The target is a cobalamin-binding protein from Archaea.

Target sequence: MSTEEILAGLAKAVIDGDTDKAVQLANKVLEARLDPYKAMMDGCGAGMKVVGEKYQNGEMFIPEILLSAEAMYAVMDILGPHIRVEDIPYTGKVVAGVIEGDIHDIGKNLLVMLLKASGFEVVDLGRDVAVKDFVQKAKDEKAEIIAMSTLMTTTAPGMKRVIDILQEEGIRDKVKTIIGGAAVSKEFAKTIGADAYGEEVADGIKIIKDLMMAIKRGR

Starting binder: MNEQLKSLIERLRNPDVGEWEGYFLFIDIASLLYNDPDLSEEERRQADEAMKGFFERLEEEKRR

Predicted structure:
Amino acid sequence: MSTEEILAGLAKAVIDGDTDKAVQLANKVLEARLDPYKAMMDGCGAGMKVVGEKYQNGEMFIPEILLSAEAMYAVMDILGPHIRVEDIPYTGKVVAGVIEGDIHDIGKNLLVMLLKASGFEVVDLGRDVAVKDFVQKAKDEKAEIIAMSTLMTTTAPGMKRVIDILQEEGIRDKVKTIIGGAAVSKEFAKTIGADAYGEEVADGIKIIKDLMMAIKRGR
Amino acid sequence: MNEQLKSLIERLRNPDVGEWEGYFLFIDIASLLYNDPDLSEEERRQADEAMKGFFERLEEEKRR
């Protein structure tokens, strides 16, 4: 099968909510040594555009959208571990997680996937991560950056707790912090003393790269 | 309104939200709508409007 046929097939599998076919095609991406990042972004992405259009037009409904999401997540699970940037220099180590009390991890999972593809070593703590575990894991792994996410205003204050613990333990200036998610803002980042705010996933990757470049220049 | 849903809707309505973040917000909202029997009709209507509005804006941006 050509690259275009596999990408079109992935899009169709997502539209149809056909997880078995999506998995079959994801494995073909790996077998054919095609770019797994391109397969995710252009294959599954093309499918999601159609899903959204169908929802907008009353042609798809919530249960069908969730089947489409399942197919896409299955592809992410297969292709994600194989997204690599070969022959790049070490760029840094990031501890990433969703703050305590919040279980929404899809945006964090996409950030983790793209950071790994950009050459970062990522320690993914998952979701509902205890405030002190961010700090402890960053110490244990000697990570340069802590990335925190939340979609809830009630859990967002936990991000300040992480920064306060870094200060209390005397390592605040050794670890940069970036926050993101729909419940936080640039203003909130400034208020809690975070080093950066990422409005969306692409911004977060660029900001983390810039933070690592600044850290390396300052040593 | 459900706090999680409110945050998702507010973010999805932001015109600066990127295409891929929008897809994930759309899916997260859909999941809440499907799994939470206690959401009000107003909450469901607000979610529906935000979901459709995102894709409407996405289509308009491609036509420019």

Every effect on binding reported here comes from a computed score of the modelled interface, and none has been measured in an experiment.

### Trial 1: D28M + K62E

Two mutations enter the starting design: D28M in the middle of helix 2 and K62E near the end of helix 3. Does swapping one charge for a greasy chain, and reversing another, help?

Result: The pair is predicted to boost binding, so this design becomes the parent. The binder's D28 only grazes the target, while M28 packs against the target's L114 and V201. K62 sits close to the target's K49, and E62 forms a salt bridge with it. Replacing a like charge with an opposite one probably helps, though the two mutations are not separated. Some contacts from the binder's E3 and Q4 disappear.

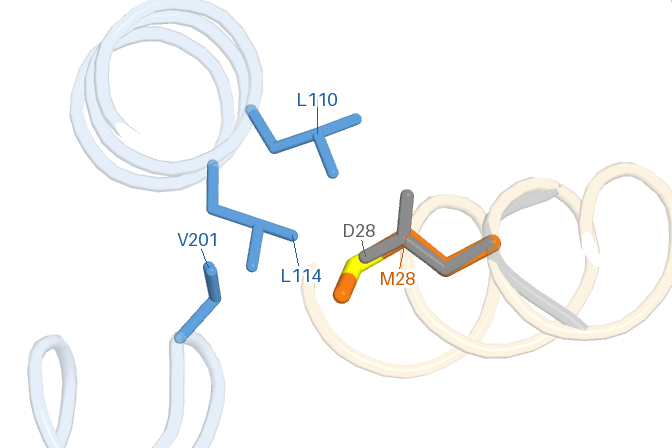
D28M in close-up, with the old side chain gray, the new one orange and the target's L110, L114 and V201 blue. In every panel, a dashed line is a polar contact in that particular model; the description keeps to bonds found in a majority of the models.

### Trial 2: E3P + E21N + Y34Q

The next design changes E3 on helix 1, and E21 and Y34 at either end of helix 2. What happens when two acids and an aromatic ring are replaced together?

Result: Predicted affinity hardly moves, and the parent stays. P3 gains packing on the target's A182, and neither E21 nor N21 has a steady partner. Y34 rests on the target's I62, P63 and L66; Q34 gives up P63 but keeps the other two. Perhaps the contacts that change are too few to matter much.

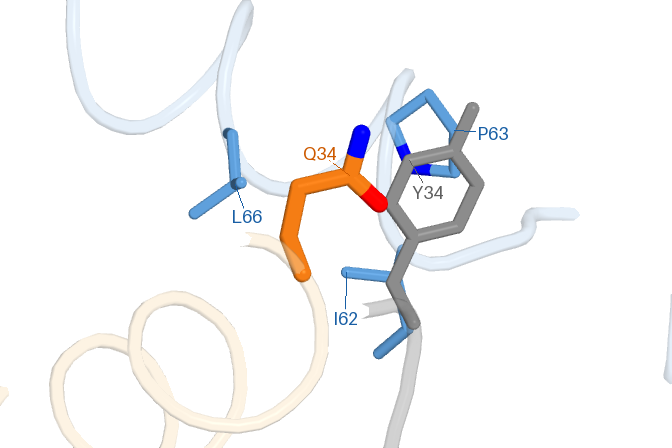
Y34Q in close-up, with the target's I62, P63 and L66.

### Trial 3: W20Y + Y23W

Both mutations fall on helix 2, one turn apart, and both swap one aromatic residue for another. Is any large ring good enough here?

Result: This design is predicted to diminish binding sharply, so the parent is kept. W20 packs on the target's M40, M41, C44, G45, M72 and M76, whereas Y20 keeps only M41. Y23 hydrogen-bonds to the backbone of the target's G45, and W23 loses that bond while still packing on M48 and K49. The binding pose also shifts. A likely factor is that tyrosine, smaller than tryptophan, covers less of the methionine-rich surface.

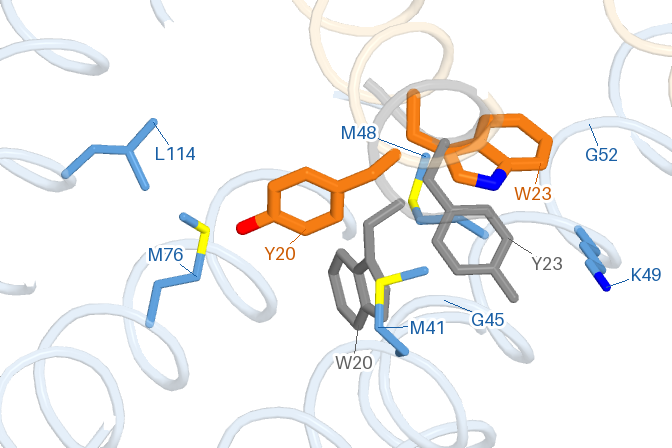
W20Y and Y23W in close-up, with the target's M41, G45, M48, K49, G52, M76 and L114.

### Trial 4: F26M + K52E

F26 lies mid-helix 2 and K52 on helix 3. Can a flexible methionine stand in for the phenylalanine while the lysine's charge is reversed?

Result: Predicted affinity decreases heavily, and the parent stands. In the parent, F26 packs among the target's M48, V51, Y55 and I65, and K52 lies against Y55 and Q56. The model finds no dependable placement for the new design, so its contacts cannot be read. Losing the aromatic ring at position 26 may contribute, but K52E could share the blame.

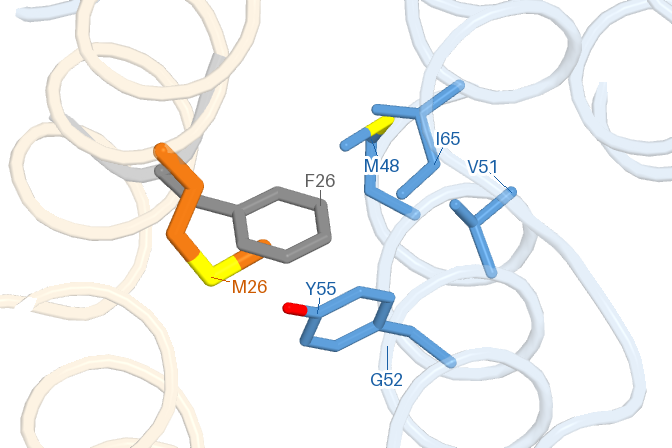
F26M laid onto the earlier design's pose, with the target's M48, V51, G52, Y55 and I65.

### Trial 5: E3A + E21A + D48E

Here E3 on helix 1 and E21 on helix 2 both become alanine, while D48 on helix 3 becomes the slightly longer glutamate. Does so mild a set of changes matter?

Result: It does: the design is predicted to diminish binding, and the parent remains. E3 and E21 have little hold on the target before or after. D48, however, hydrogen-bonds to the target's Y55, and E48 merely grazes it. The extra length of glutamate may spoil that fit. F24 and F26 each lose a contact as well, while L33 gains one with the target's I62.

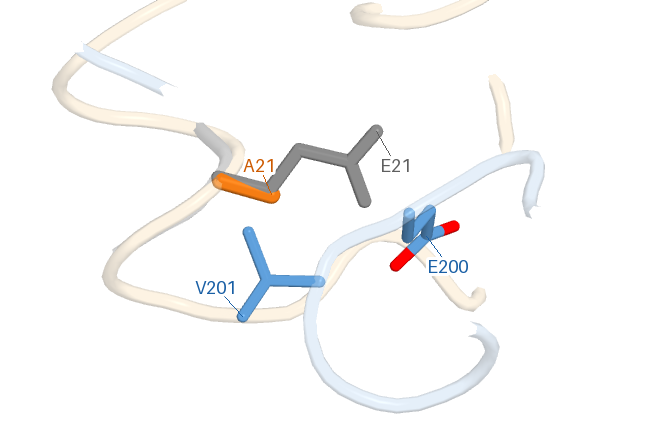
E21A in close-up, with the target's E200 and V201.

### Trial 6: S7N + E21N + F24M

Three positions change: S7 on helix 1, and E21 and F24 on helix 2. Can new polar groups make up for a lost ring?

Result: Predicted affinity is about level with the parent, which is retained. The pose shifts. S7's hydrogen bond to the target's E200 gives way to N7 packing on T153, while N21 hydrogen-bonds to the backbone of E199. F24 packs on six target residues, including M72, Y73 and M76, but M24 keeps only M72. Gains and losses may roughly cancel, though the contacts cannot prove it.

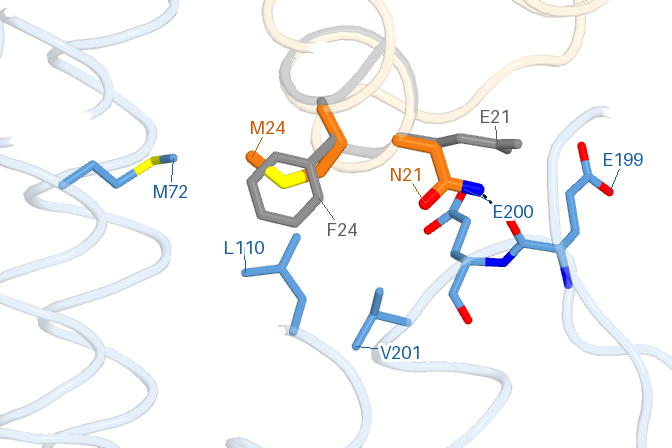
F24M and E21N in close-up, with the target's M72, L110, E199, E200 and V201.

### Trial 7: E21N + M28D + Y34Q

All three mutations sit on helix 2, and M28D restores the starting residue. What does this combination do?

Result: It is predicted to boost binding and becomes the new parent. The pose shifts, and N21, where E21 had no steady partner, now packs on the target's Y90 and T91 and hydrogen-bonds to T91. D28 gives up M28's packing on L114 and V201 and sits near the like-charged E144. Q34 keeps I62 and L66 without P63. The polar match between N21 and T91 is a plausible help, but no single mutation can claim the gain.

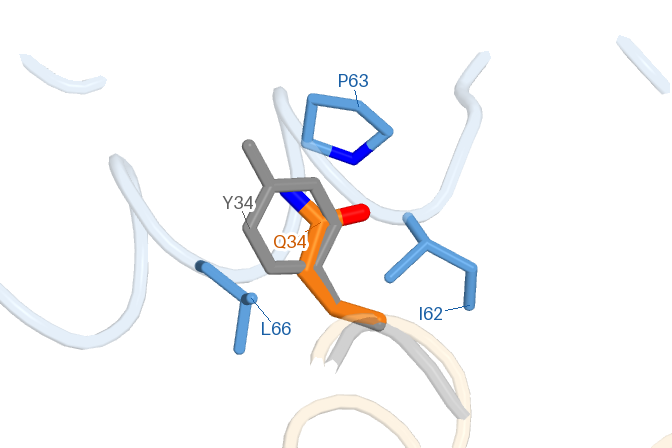
Y34Q in close-up, with the target's I62, P63 and L66.

### Trial 8: Y23N + Q34Y + E62K

This design shortens Y23 on helix 2, returns position 34 to tyrosine and returns position 62 on helix 3 to lysine. How does the new parent take it?

Result: Predicted affinity drops steeply, so the parent is unchanged. N23 still packs on the target's M48 but loses Y23's hydrogen bond to the backbone of G45. Y34 regains P63. E62's salt bridge with the target's K49 is replaced by two positive charges side by side, a probable penalty. The pose shifts too, and Q4 and S7 lose contacts, so the damage cannot be assigned to one change.

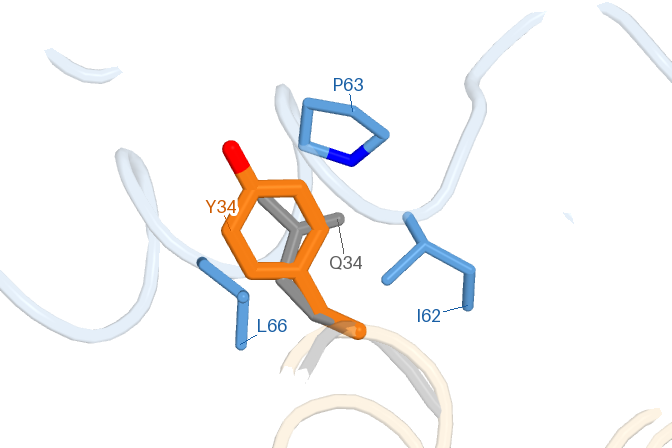
Q34Y in close-up, with the target's I62, P63 and L66.

### Trial 9: F55Y + E62N

Both mutations are on helix 3. F55Y adds a hydroxyl to a ring, and E62N removes a charge. Do extra hydrogen-bonding options pay?

Result: The design is predicted to weaken binding greatly, and the parent holds. Y55 actually gains contacts: beyond F55's packing on the target's G52 and Q56, it touches M48 and K49 and hydrogen-bonds to the backbone of M48. N62 only brushes K49, and being neutral it cannot replace E62's salt bridge, which may be part of the cost. The pose shifts, and contacts from Q4 and S7 vanish.

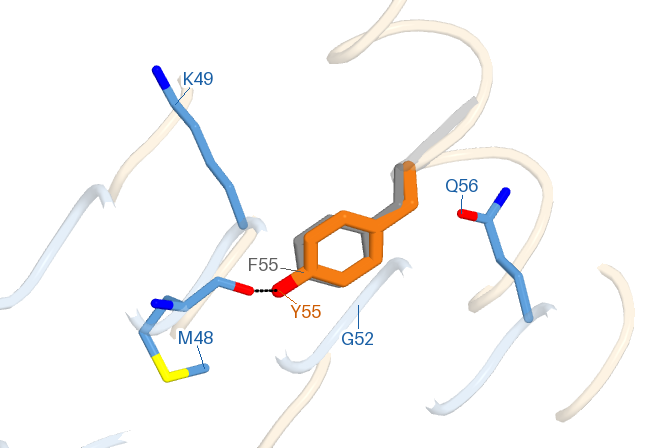
F55Y in close-up, with the target's M48, K49, G52 and Q56.

### Trial 10: F24M + E56Q

F24 faces the target from helix 2, while E56 on helix 3 lies at the edge. Does the ring at position 24 matter in the present parent?

Result: There is next to no predicted change, and the parent stays. M24 keeps F24's packing on the target's M72, Y73, M76 and K216, losing only Y90. Position 56 just skims the target's Q56 either way. Methionine is also hydrophobic and fairly large, which may be why it serves. Hydrogen bonds from Q4 and S7 are lost without a visible penalty.

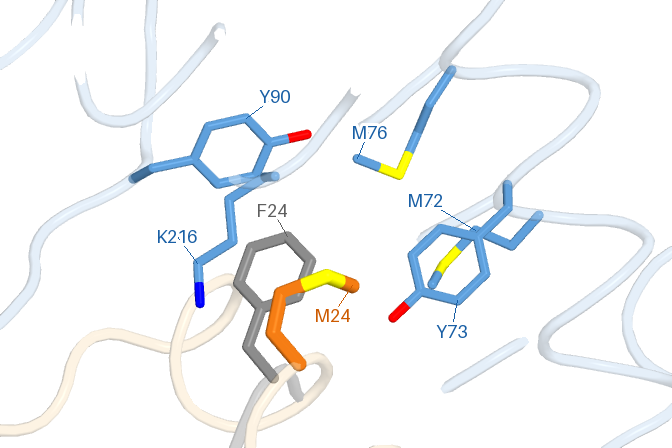
F24M in close-up, with the target's M72, Y73, M76, Y90 and K216.

### Trial 11: K52M + F55S

Two neighbors on helix 3 change: K52 loses its charge and F55 shrinks to serine. Can a small polar residue do the ring's work?

Result: The pair is predicted to diminish binding, so the parent is kept. M52 holds the same target residues as K52, Y55 and Q56. S55 hydrogen-bonds to the backbone of the target's G52 and E53 but loses F55's packing on Q56. Serine probably fills too little space here. E19's salt bridge with the target's K49 also goes, so the cause remains shared.

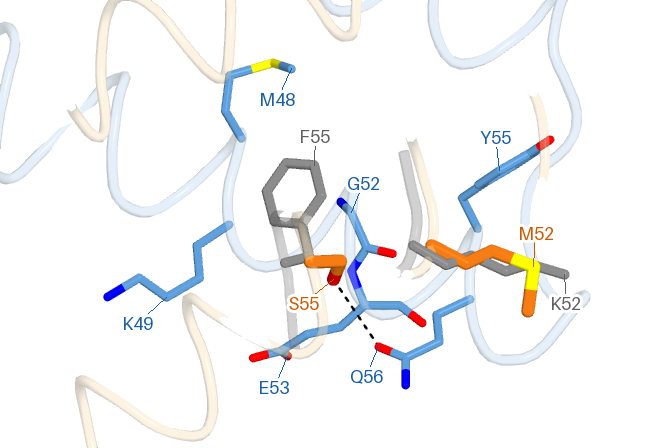
F55S and K52M in close-up, with the target's M48, K49, G52, E53, Y55 and Q56.

### Trial 12: F24Y + D48Q

F24 on helix 2 gains a hydroxyl, and D48 on helix 3 becomes a longer, neutral glutamine. Are these close relatives interchangeable?

Result: Predicted affinity falls by a large margin, and the parent survives. Y24 still packs on the target's M72, Y73, M76 and Y90 but loses K216. Q48 grazes the target's Y55 without D48's hydrogen bond, perhaps because its chain is longer. Hydrogen bonds from Q4 and S7 disappear as well. The two mutations cannot be told apart.

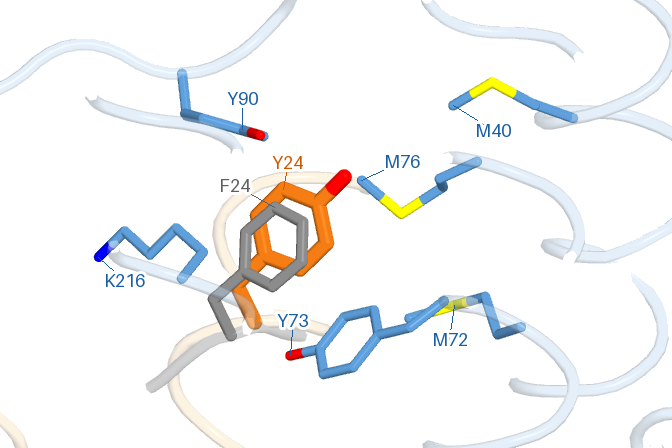
F24Y in close-up, with the target's M40, M72, Y73, M76, Y90 and K216.

### Trial 13: S7A + Y23R

S7 on helix 1 is cut back to alanine, and Y23 on helix 2 becomes a long, positively charged arginine. Will the interface adapt?

Result: Binding is predicted to suffer badly, so the parent stays in place. S7 hydrogen-bonds to the target's K93 and E141, and A7 keeps neither bond. R23 retains Y23's hydrogen bond to the backbone of G45 and its packing on M48, yet the design still fares poorly. Arginine lacks tyrosine's aromatic ring, which may matter, but the pose shifts and S7A confuses the picture.

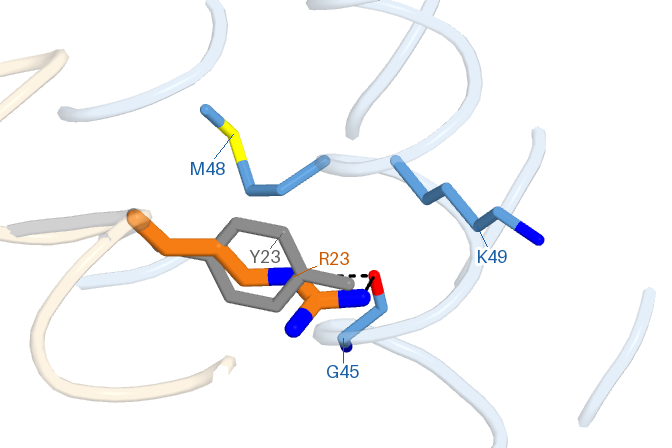
Y23R in close-up, with the target's G45, M48 and K49.

### Trial 14: S7N + E56Q

S7 on helix 1 and E56 on helix 3 both take neutral, polar side chains. Is asparagine any substitute for serine at position 7?

Result: This design is predicted to boost binding and becomes the parent. The contacts do not readily say why. N7 only skims the target's E141, giving up S7's hydrogen bonds to K93 and E141, and position 56 is as marginal as before. Q4 loses a hydrogen bond to the backbone of K139, while D28 is no longer crowded by the like-charged E144.

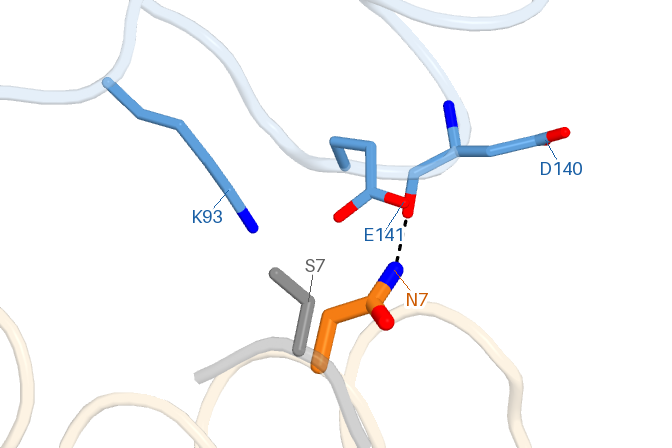
S7N in close-up, with the target's K93, D140 and E141.

### Trial 15: F26R + I27L

Adjacent residues on helix 2 change: F26 becomes arginine, and I27 becomes leucine, its isomer. Can this stretch take a charge?

Result: Predicted affinity decreases severely, and the parent is not replaced. F26 packs on the target's M48, V51, Y55 and I65, and I27 on M48, A69 and Y73. No reliable pose emerges for the new design, so the replacement contacts are unknown. Like the methionine tried earlier, arginine lacks F26's ring, a plausible common weakness, though I27L is also present.

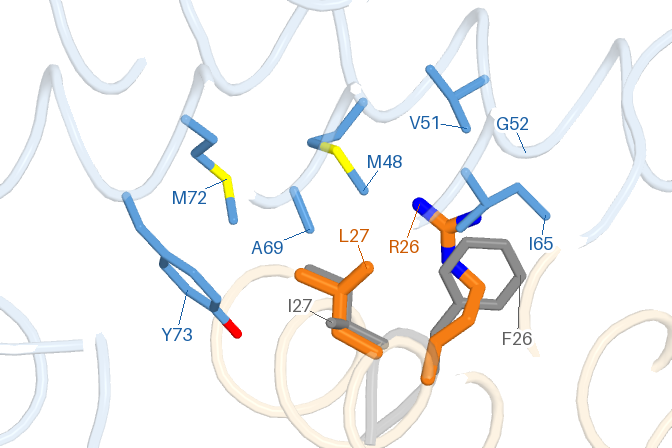
I27L and F26R laid onto the earlier design's pose, with the target's M48, V51, G52, I65, A69, M72 and Y73.

### The overall best

The design from trial 14 finishes first, and its predicted binding is far better than the start's. It carries S7N, E21N, Y34Q, E56Q and K62E.

Final binder: MNEQLKNLIERLRNPDVGEWNGYFLFIDIASLLQNDPDLSEEERRQADEAMKGFFQRLEEEERR

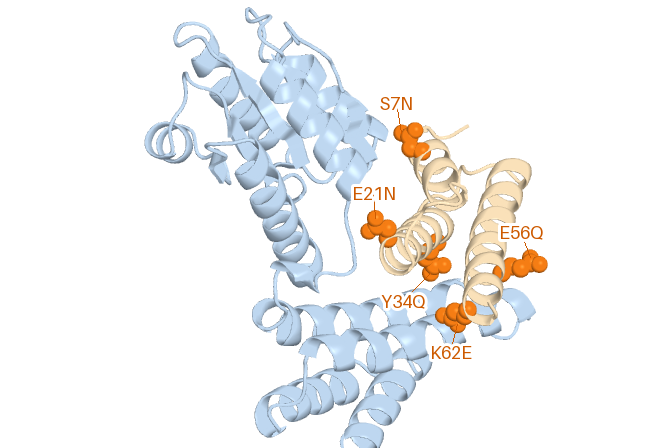
The whole final complex, with the target pale blue, the binder pale orange and the side chains that differ from the start as orange spheres.

### What this target wants from a binder

The predictions favor a helix 2 with a broad hydrophobic face. W20 covers the target's M40, M41, C44, G45 and M72, F26 packs among M48, V51, Y55 and I65, and I27 meets M48, A69 and Y73. Keep large aromatics at 20 and 26: the smaller ring at 20, and methionine or arginine at 26, all appear in designs that fare far worse. Position 24 needs hydrophobic bulk, and methionine serves about as well as phenylalanine. Y23 looks worth keeping, since tryptophan, asparagine and arginine all coincide with large losses.

On helix 3, the predictions favor aspartate at 48, near the target's Y55, and phenylalanine at 55, against G52 and Q56. Near the target's K49, they favor an acid at 62; lysine and asparagine there accompany steep drops.

Polar residues suit the edges: N21 can reach T91, Q34 suffices beside I62 and L66, and N7 is acceptable for reasons the contacts leave open. Avoid positive charge beside K49 and small or charged replacements in the hydrophobic center. Most of these mutations were tried in company, so each lesson is a lead to test alone.